# Side-chain replacements in a nanobody modelled against a Brevibacillus DUF1934 protein

The target was a DUF1934 domain-containing protein from Brevibacillus.

Target sequence: MQDVLLDLHSKQRSGGQLEEVTQRYHSKAVAKPSGWFFSYHESIGDVGEVRTVLKISDAEVTILRQGSLEMKQRFQSGVSTESIYHSPFGRFRMKVHTRRMQVTKEGNRPTAVDISYQLWLNDAYVGEVDLAFQLDWR

Starting nanobody, numbered sequentially along the chain: QVQLVESGGGLVQPRGSLRLSCAASGFLNRYIFSSWYRQAPGKEREMVSTIITGDNEANYSDSVKGRFTISRDNAKNTVYLHMNSLKPEDTAVYYCNAVGLWSSPWGQGTQVTVSS

Backbone model:
């Protein structure tokens, strides 16, 4: 496994308001035939601690969270997904329509992922999200 | 992240009622759920109730089931806690929280005191 710094930038536009979030994680990276896997830890408010895996392939990006919040969210350009996820406070349904997903590579290593998507929670429209990962392989 | 401001706390007699409000400065639907917590003097903060965005499914701690009701008004970006049959044990600072995938803001709290 190799140490990779993972910078997450999220821009969320909902109800005419913009929210930006920036986070930095120390990840462990491994290559498999199906793509690159980046593992790191997140704290999600008072919900608790999760172990997170970012899977990057040419056509698809997946975020898997395990622990206090369990979810698996797939992103693929032009694709809508709908999944039911579990939290300490109950289950919820999350619908995502991926407008665009782009992976930037240097050689065989991903260095950036940019995702633009629409989000619904339990059929309630949330808004638009631009999600960016920057991967520093040092 | 949005700002959350609680109101409606105060001094109330046992078996009385209060309604707490949690006003958000922005769009609450961006969060997965909204919650009320409370913290009594010398005790750890504990969950009181949650409400999930969209279908408005509510959950309650055992200590408040049947007495408290959580609700939300999406047009006003406000979450409520209707507290009935209040007991001295309900005396605490009540906090509003919203939990999202990327941020989870907290309010500053409102005091509820149930006289004995």
């Amino acid at each position: 496994m190799q140490d990779v710094l993972l910078d997450l930038h999220s821009k969320q536009r909902s109800g005419g308001q913009l929210e930006e979030v920036t986070q930095r994680y120390h990840s462990k990276a491994v290559a498999k035939p199906s793509g690159w896997f980046f593992s790191y830890h997140e704290s999600i408010g008072d919900v608790g601690e999760v172990r997170t895996v970012l899977k990057i392939s040419d056509a698809e990006v997946t975020i898997l969270r395990q622990g206090s919040l369990e979810m698996k969210q797939r992103f693929q350009s032009g694709v809508s997904t709908e999944s039911i996820y579990h939290s300490p406070f109950g289950r919820f349904r999350m619908k995502v329509h991926t407008r665009r997903m782009q992976v930037t590579k240097e050689g065989n290593r991903p260095t950036a992922v940019d995702i633009s998507y629409q989000l619904w929670l339990n059929d309630a429209y949330v808004g638009e999200v631009d999600l960016a990962f920057q991967l520093d392989w040092r | 992240q949005v700002q959350l401001v609680e109101s409606g706390g105060g001094l109330v007699q046992p078996r009385g009622s209060l309604r707490l409000s949690c006003a958000a400065s922005g769009f609450l639907n961006r969060y997965i759920f909204s919650s009320w917590y409370r913290q009594a003097p010398g005790k750890e903060r504990e969950m009181v109730s949650t409400i999930i965005t969209g279908d408005n499914e509510a959950n309650y701690s055992d200590s408040v089931k049947g007495r408290f009701t959580i609700s939300r008004d999406n047009a006003k970006n406000t979450v409520y806690l209707h507290m009935n049959s209040l007991k001295p044990e309900d005396t605490a600072v009540y906090y509003c929280n919203a939990v999202g995938l990327w941020s989870s803001p907290w309010g500053q709290g409102t005091q509820v005191t149930v006289s004995s």

All structures were computed rather than measured, and every statement about binding is a prediction drawn from the modelled interface.

1. With aspartate in place of Phe27 and phenylalanine in place of Asn29, both in CDR1, the nanobody was predicted to bind worse than the starting baseline. Phe27 had rested against the target's Ser14, Gly15 and Val126, whereas aspartate offered only a hydrogen bond to Ser14. Phe29 remained peripheral, so the lost packing probably went uncompensated.

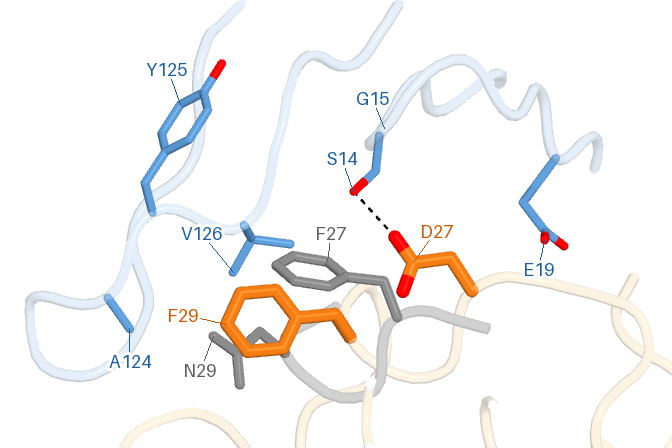
Aspartate at 27 and phenylalanine at 29 near target Ser14, Gly15 and Val126, with old side chains gray, new ones orange and target residues blue. Throughout, dashed lines are the polar contacts of just the one model drawn; some don't hold up in repeat predictions, and the text doesn't count them.

2. Serine in place of Phe27, tyrosine in place of Arg30, phenylalanine in place of Thr50 and tyrosine in place of Leu101 were together disfavored by the calculation. Tyr30 reached the target's Gln12 and Val129 but gave up arginine's salt bridge to Glu19, while Ser27 lacked the former ring's packing. These losses may have outweighed the modest changes at binder positions 50 and 101.

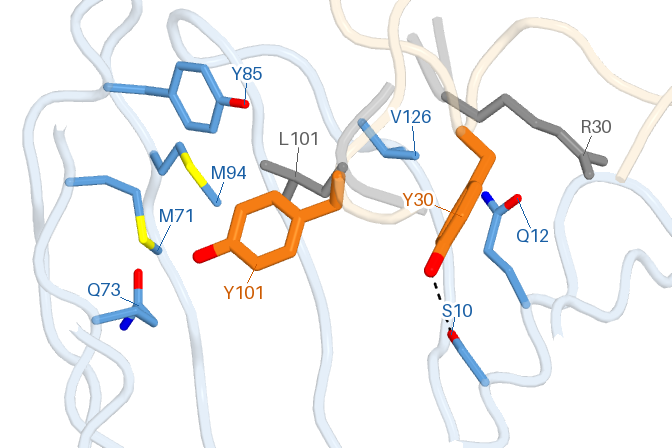
Tyrosines at 30 and 101 near target Gln12, Met71, Tyr85 and Met94.

3. Histidine in place of Tyr31, arginine in place of Phe33 and glycine in place of Asp55 gave worse predicted binding. Arg33 hydrogen-bonded to the backbone of the target's Phe89, but the shorter His31 and Gly55 lost their holds on target Glu19 and Asn122, respectively. The pose also shifted, obscuring individual contributions.

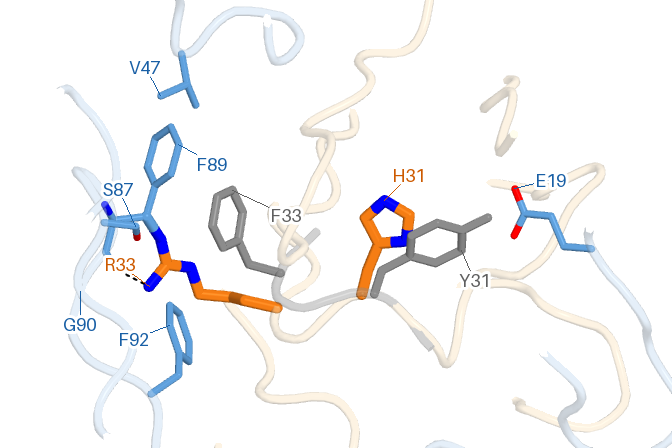
Arginine at 33 and histidine at 31 near target Glu19, Ser87 and Phe89.

4. The calculation disfavored isoleucine in place of Arg30 combined with lysine in place of Tyr31. Both original side chains had bonded to the target's Glu19, and neither replacement did, despite lysine's positive charge. The nanobody moved, and Ile30's packing against target Gln12 and Val126 was apparently insufficient compensation.

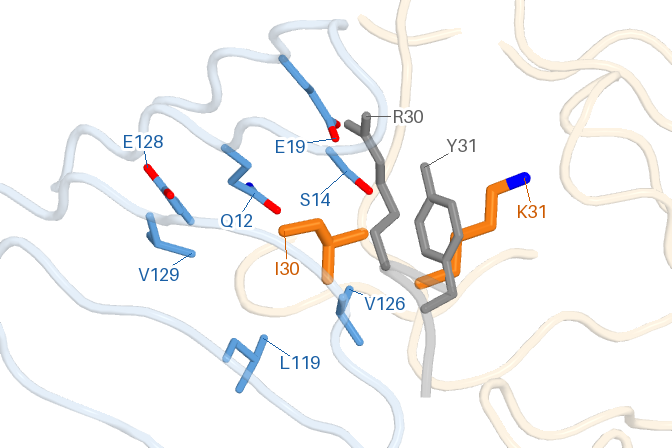
Isoleucine at 30 and lysine at 31 near target Gln12, Ser14 and Glu19.

5. Leucine in place of Ile32 (CDR1) and tyrosine in place of Trp102 (CDR3) were predicted to improve binding, and the pair entered the baseline. Leu32 retained the target's Phe92 and added Tyr85 and Leu121, nonpolar surfaces suited to an aliphatic side chain. Tyr102 touched less than tryptophan had, but kept target Leu8, Ser10 and Leu131. The binder's Arg45 also formed a salt bridge with target Asp46, so the gain could have had several sources.

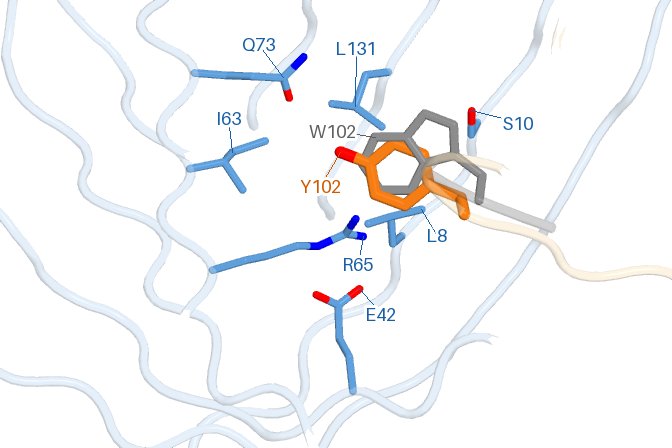
Tyrosine at 102 near target Leu8, Ser10, Arg65 and Leu131.

6. Lysine in place of Asn29 with phenylalanine in place of Tyr102 was predicted to bind worse than the new baseline. Lys29 only grazed the target, and Phe102 had the same packing partners as tyrosine. The contacts offered no clear explanation.

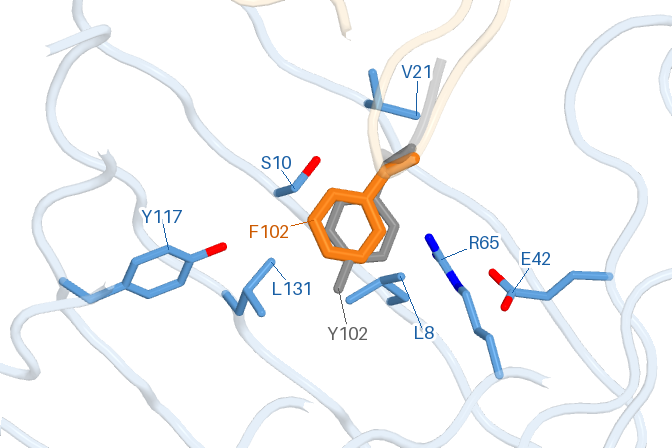
Phenylalanine at 102 near target Leu8, Ser10, Tyr117 and Leu131.

7. Isoleucine in place of Gly54 in CDR2, again with phenylalanine in place of Tyr102, was disfavored. Ile54 added packing against the target's Leu121 and Ala124, while neighboring Thr53 lost its backbone hydrogen bond to target Asn122. Phe102 kept its partners, and the cause remained uncertain.

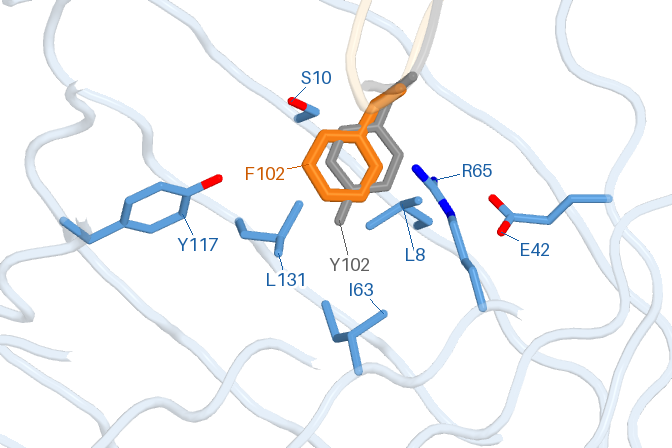
Phenylalanine at 102 among target Leu8, Ile63, Arg65 and Leu131.

8. Valine in place of Gly100 and tyrosine in place of Leu101 made predicted binding far worse. No reliable complex emerged. Tyr101 had been accommodated in round 2, which cast suspicion on valine: a branched side chain may deny CDR3 a conformation open to glycine.

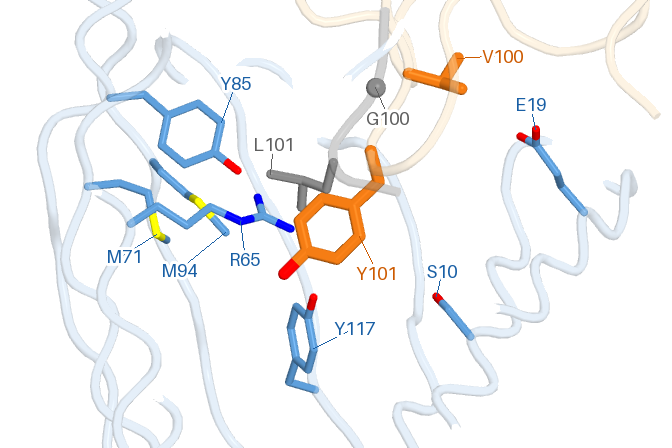
Tyrosine at 101 and valine at 100 with target Arg65, Tyr85 and Met94.

9. A variant carrying valine in place of Phe27, serine in place of Asp55 and tryptophan in place of Tyr102 was predicted to bind worse. Trp102 added packing on the target's Ile63 and a hydrogen bond to Tyr117. However, Val27 no longer covered target Ser14 and Gly15, and Ser55 lost Asn122, suggesting that the smaller side chains cost more than tryptophan recovered.

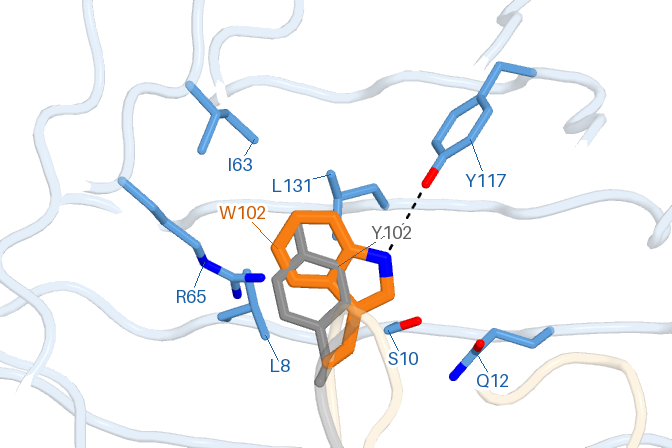
Tryptophan at 102 near target Leu8, Ile63, Tyr117 and Leu131.

10. Asparagine in place of Gly26, glutamate in place of Asp55, glutamine in place of Leu101 and arginine in place of Tyr102 were jointly disfavored. Asn26 touched the target's Gln17, and Glu55 paired with its Arg93. Gln101, however, abandoned target Tyr85 and Met94, and Arg102 brought positive charge close to target Arg65. Repulsion and lost hydrophobic packing plausibly dominated.

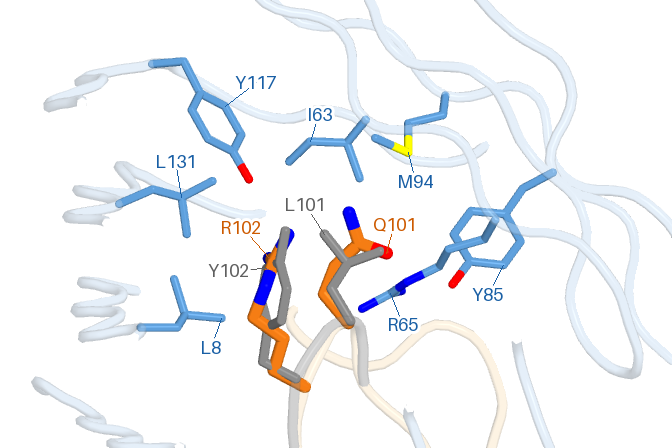
Arginine at 102 and glutamine at 101 near target Arg65, Tyr85 and Met94.

11. Lysine in place of Asn29, phenylalanine in place of Arg30, tyrosine in place of Phe33 and tryptophan in place of Ile52 were favored by the calculation, and all joined the baseline. Phe30 surrendered the salt bridge but spread across the target's strands at Gln12 to Ser14, Val126, Gly127 and Val129, a surface apparently suited to a flat ring. Unlike in round 6, Lys29 hydrogen-bonded to target Ser14 and the Val126 backbone. Tyr33 and framework Tyr37 both bonded to target Asp46, and Trp52 added contact with Phe89. No replacement could be credited alone.

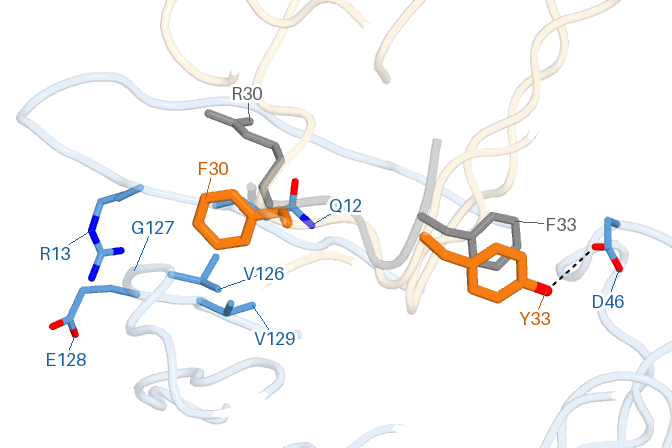
Phenylalanine at 30 and tyrosine at 33 near target Gln12, Arg13, Asp46 and Val129.

12. Predicted binding worsened with phenylalanine in place of Tyr33, isoleucine in place of Trp52, threonine in place of Ala58 and phenylalanine in place of Tyr102. Removing the hydroxyls at 33 and 102 eliminated hydrogen bonds to the target's Asp46 and Tyr117, and the binder's Tyr37 also released Asp46. Ile52 covered less than tryptophan, and Thr58 made no lasting contact.

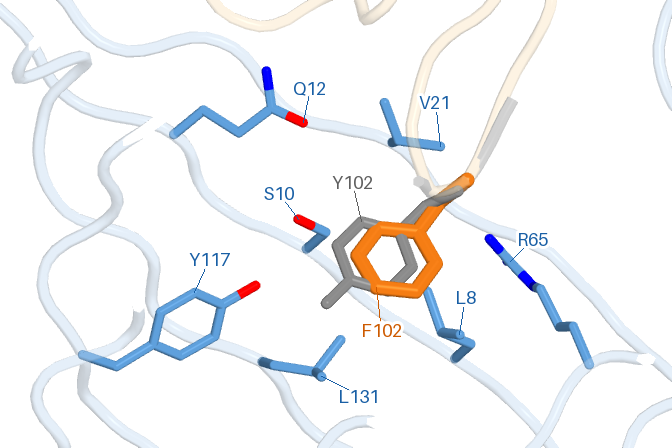
Phenylalanine at 102 near target Leu8, Ser10, Val21 and Tyr117.

13. Isoleucine in place of Trp52, isoleucine in place of Gly54 and phenylalanine in place of Tyr102 yielded a design predicted to bind better, which became the baseline. Ile54 lay against the target's Asn122 and Ala124, while binder Phe30 and Tyr33 gained target Leu119 and Phe92, respectively. The replacements at 52 and 102 shed the same contacts as in round 12, so the difference probably lay in retaining Tyr33, adding Ile54, or both. Ile54 with Phe102 had been disfavored in round 7, indicating a dependence on surrounding residues.

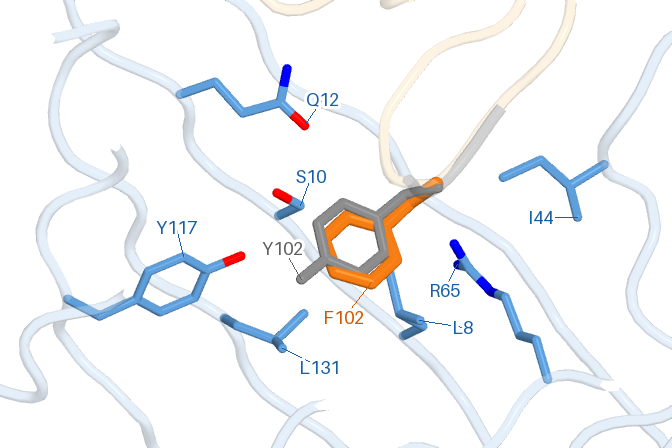
Phenylalanine at 102 beside target Leu8, Ser10, Tyr117 and Leu131.

14. Glutamine in place of Phe27, tryptophan in place of Phe30, glutamate in place of Thr50 and glutamine in place of Ser103 were strongly disfavored. Gln27 hydrogen-bonded to the target's Gln17 and Glu19, but binder Val2 and Tyr31 lost their bonds to Glu19. Trp30 and Gln103 largely preserved existing packing. Placing charged Glu50 against the target's nonpolar Phe89 may have been costly, although the contacts did not fully explain so large a decline.

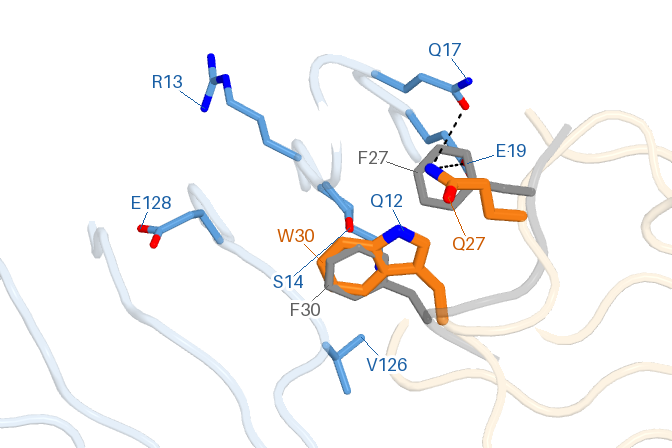
Tryptophan at 30 and glutamine at 27 near target Gln12, Gln17, Glu19 and Val126.

15. Phenylalanine in place of Tyr33 with leucine in place of Val99 was predicted to bind worse. Phe33 kept its aromatic partners but lost the target's Asp46, and Leu99 moved from target Gly45 and Asp46 to Ile44 and Leu69. Binder Tyr37 lost its hydrogen bond to Asp46 too, as in round 12, suggesting that the Tyr33 hydroxyl helped organize this polar cluster.

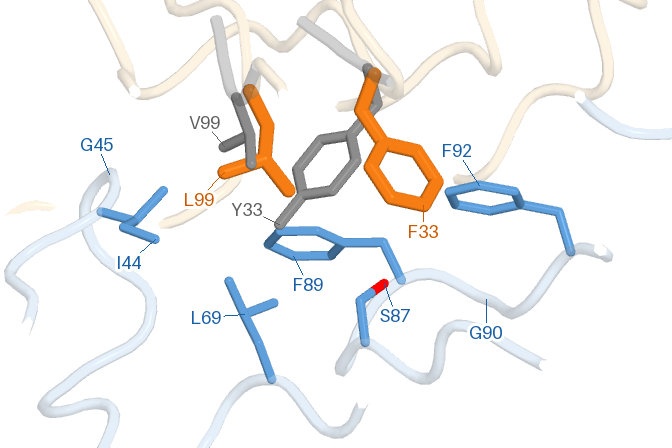
Phenylalanine at 33 and leucine at 99 near target Ile44, Leu69, Phe89 and Phe92.

16. With asparagine in place of Phe30, proline in place of Tyr31 and histidine in place of Asn97, the nanobody was predicted to bind far worse. The model could not place it with confidence. The replacements removed a broadly packed ring and a hydrogen-bond partner of the target's Glu19, and altered a neighbor of its Asp46. Proline may also have distorted CDR1.

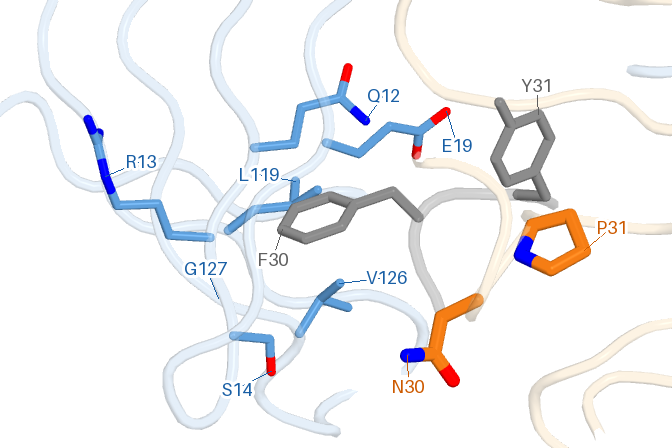
Asparagine at 30 and proline at 31, laid onto the baseline pose, near target Gln12, Glu19 and Val126.

The best design came from round 13. It had a confidently modelled interface and was predicted to bind far better than the starting nanobody, from which it differed by Lys29, Phe30, Leu32, Tyr33, Ile54 and Phe102.

Final sequence: QVQLVESGGGLVQPRGSLRLSCAASGFLKFYLYSSWYRQAPGKEREMVSTIITIDNEANYSDSVKGRFTISRDNAKNTVYLHMNSLKPEDTAVYYCNAVGLFSSPWGQGTQVTVSS

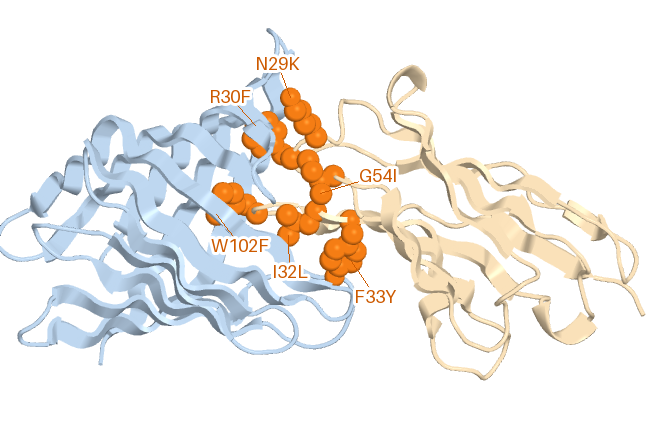
The final complex, with the target pale blue, the nanobody pale orange and side chains that differ from the start as orange spheres.

Taken together, the predictions favored nonpolar packing across the target's strands, anchored by hydrogen bonds to its Glu19 and Asp46. In CDR1, this meant phenylalanine at 27 along target Gln17 to Glu19, and phenylalanine at 30 over Gln12 and Val126 to Val129, accompanied by Lys29. Leucine at 32 suited the patch around target Phe92, while tyrosines at 31 and 33 served Glu19 and Asp46, the latter aided by framework Tyr37. Ile54 in CDR2 was favored only in the later combination. In CDR3, the preferred designs kept Gly100, Leu101 and an aromatic ring at 102 against target Leu8, Ser10 and Leu131.

Although replacements were never tested singly, the calculations argued against small or polar residues at binder position 27, loss of tyrosine at 31 or 33, and branching at 100. They also disfavored designs with positive charge beside the target's Arg65 or negative charge against its Phe89.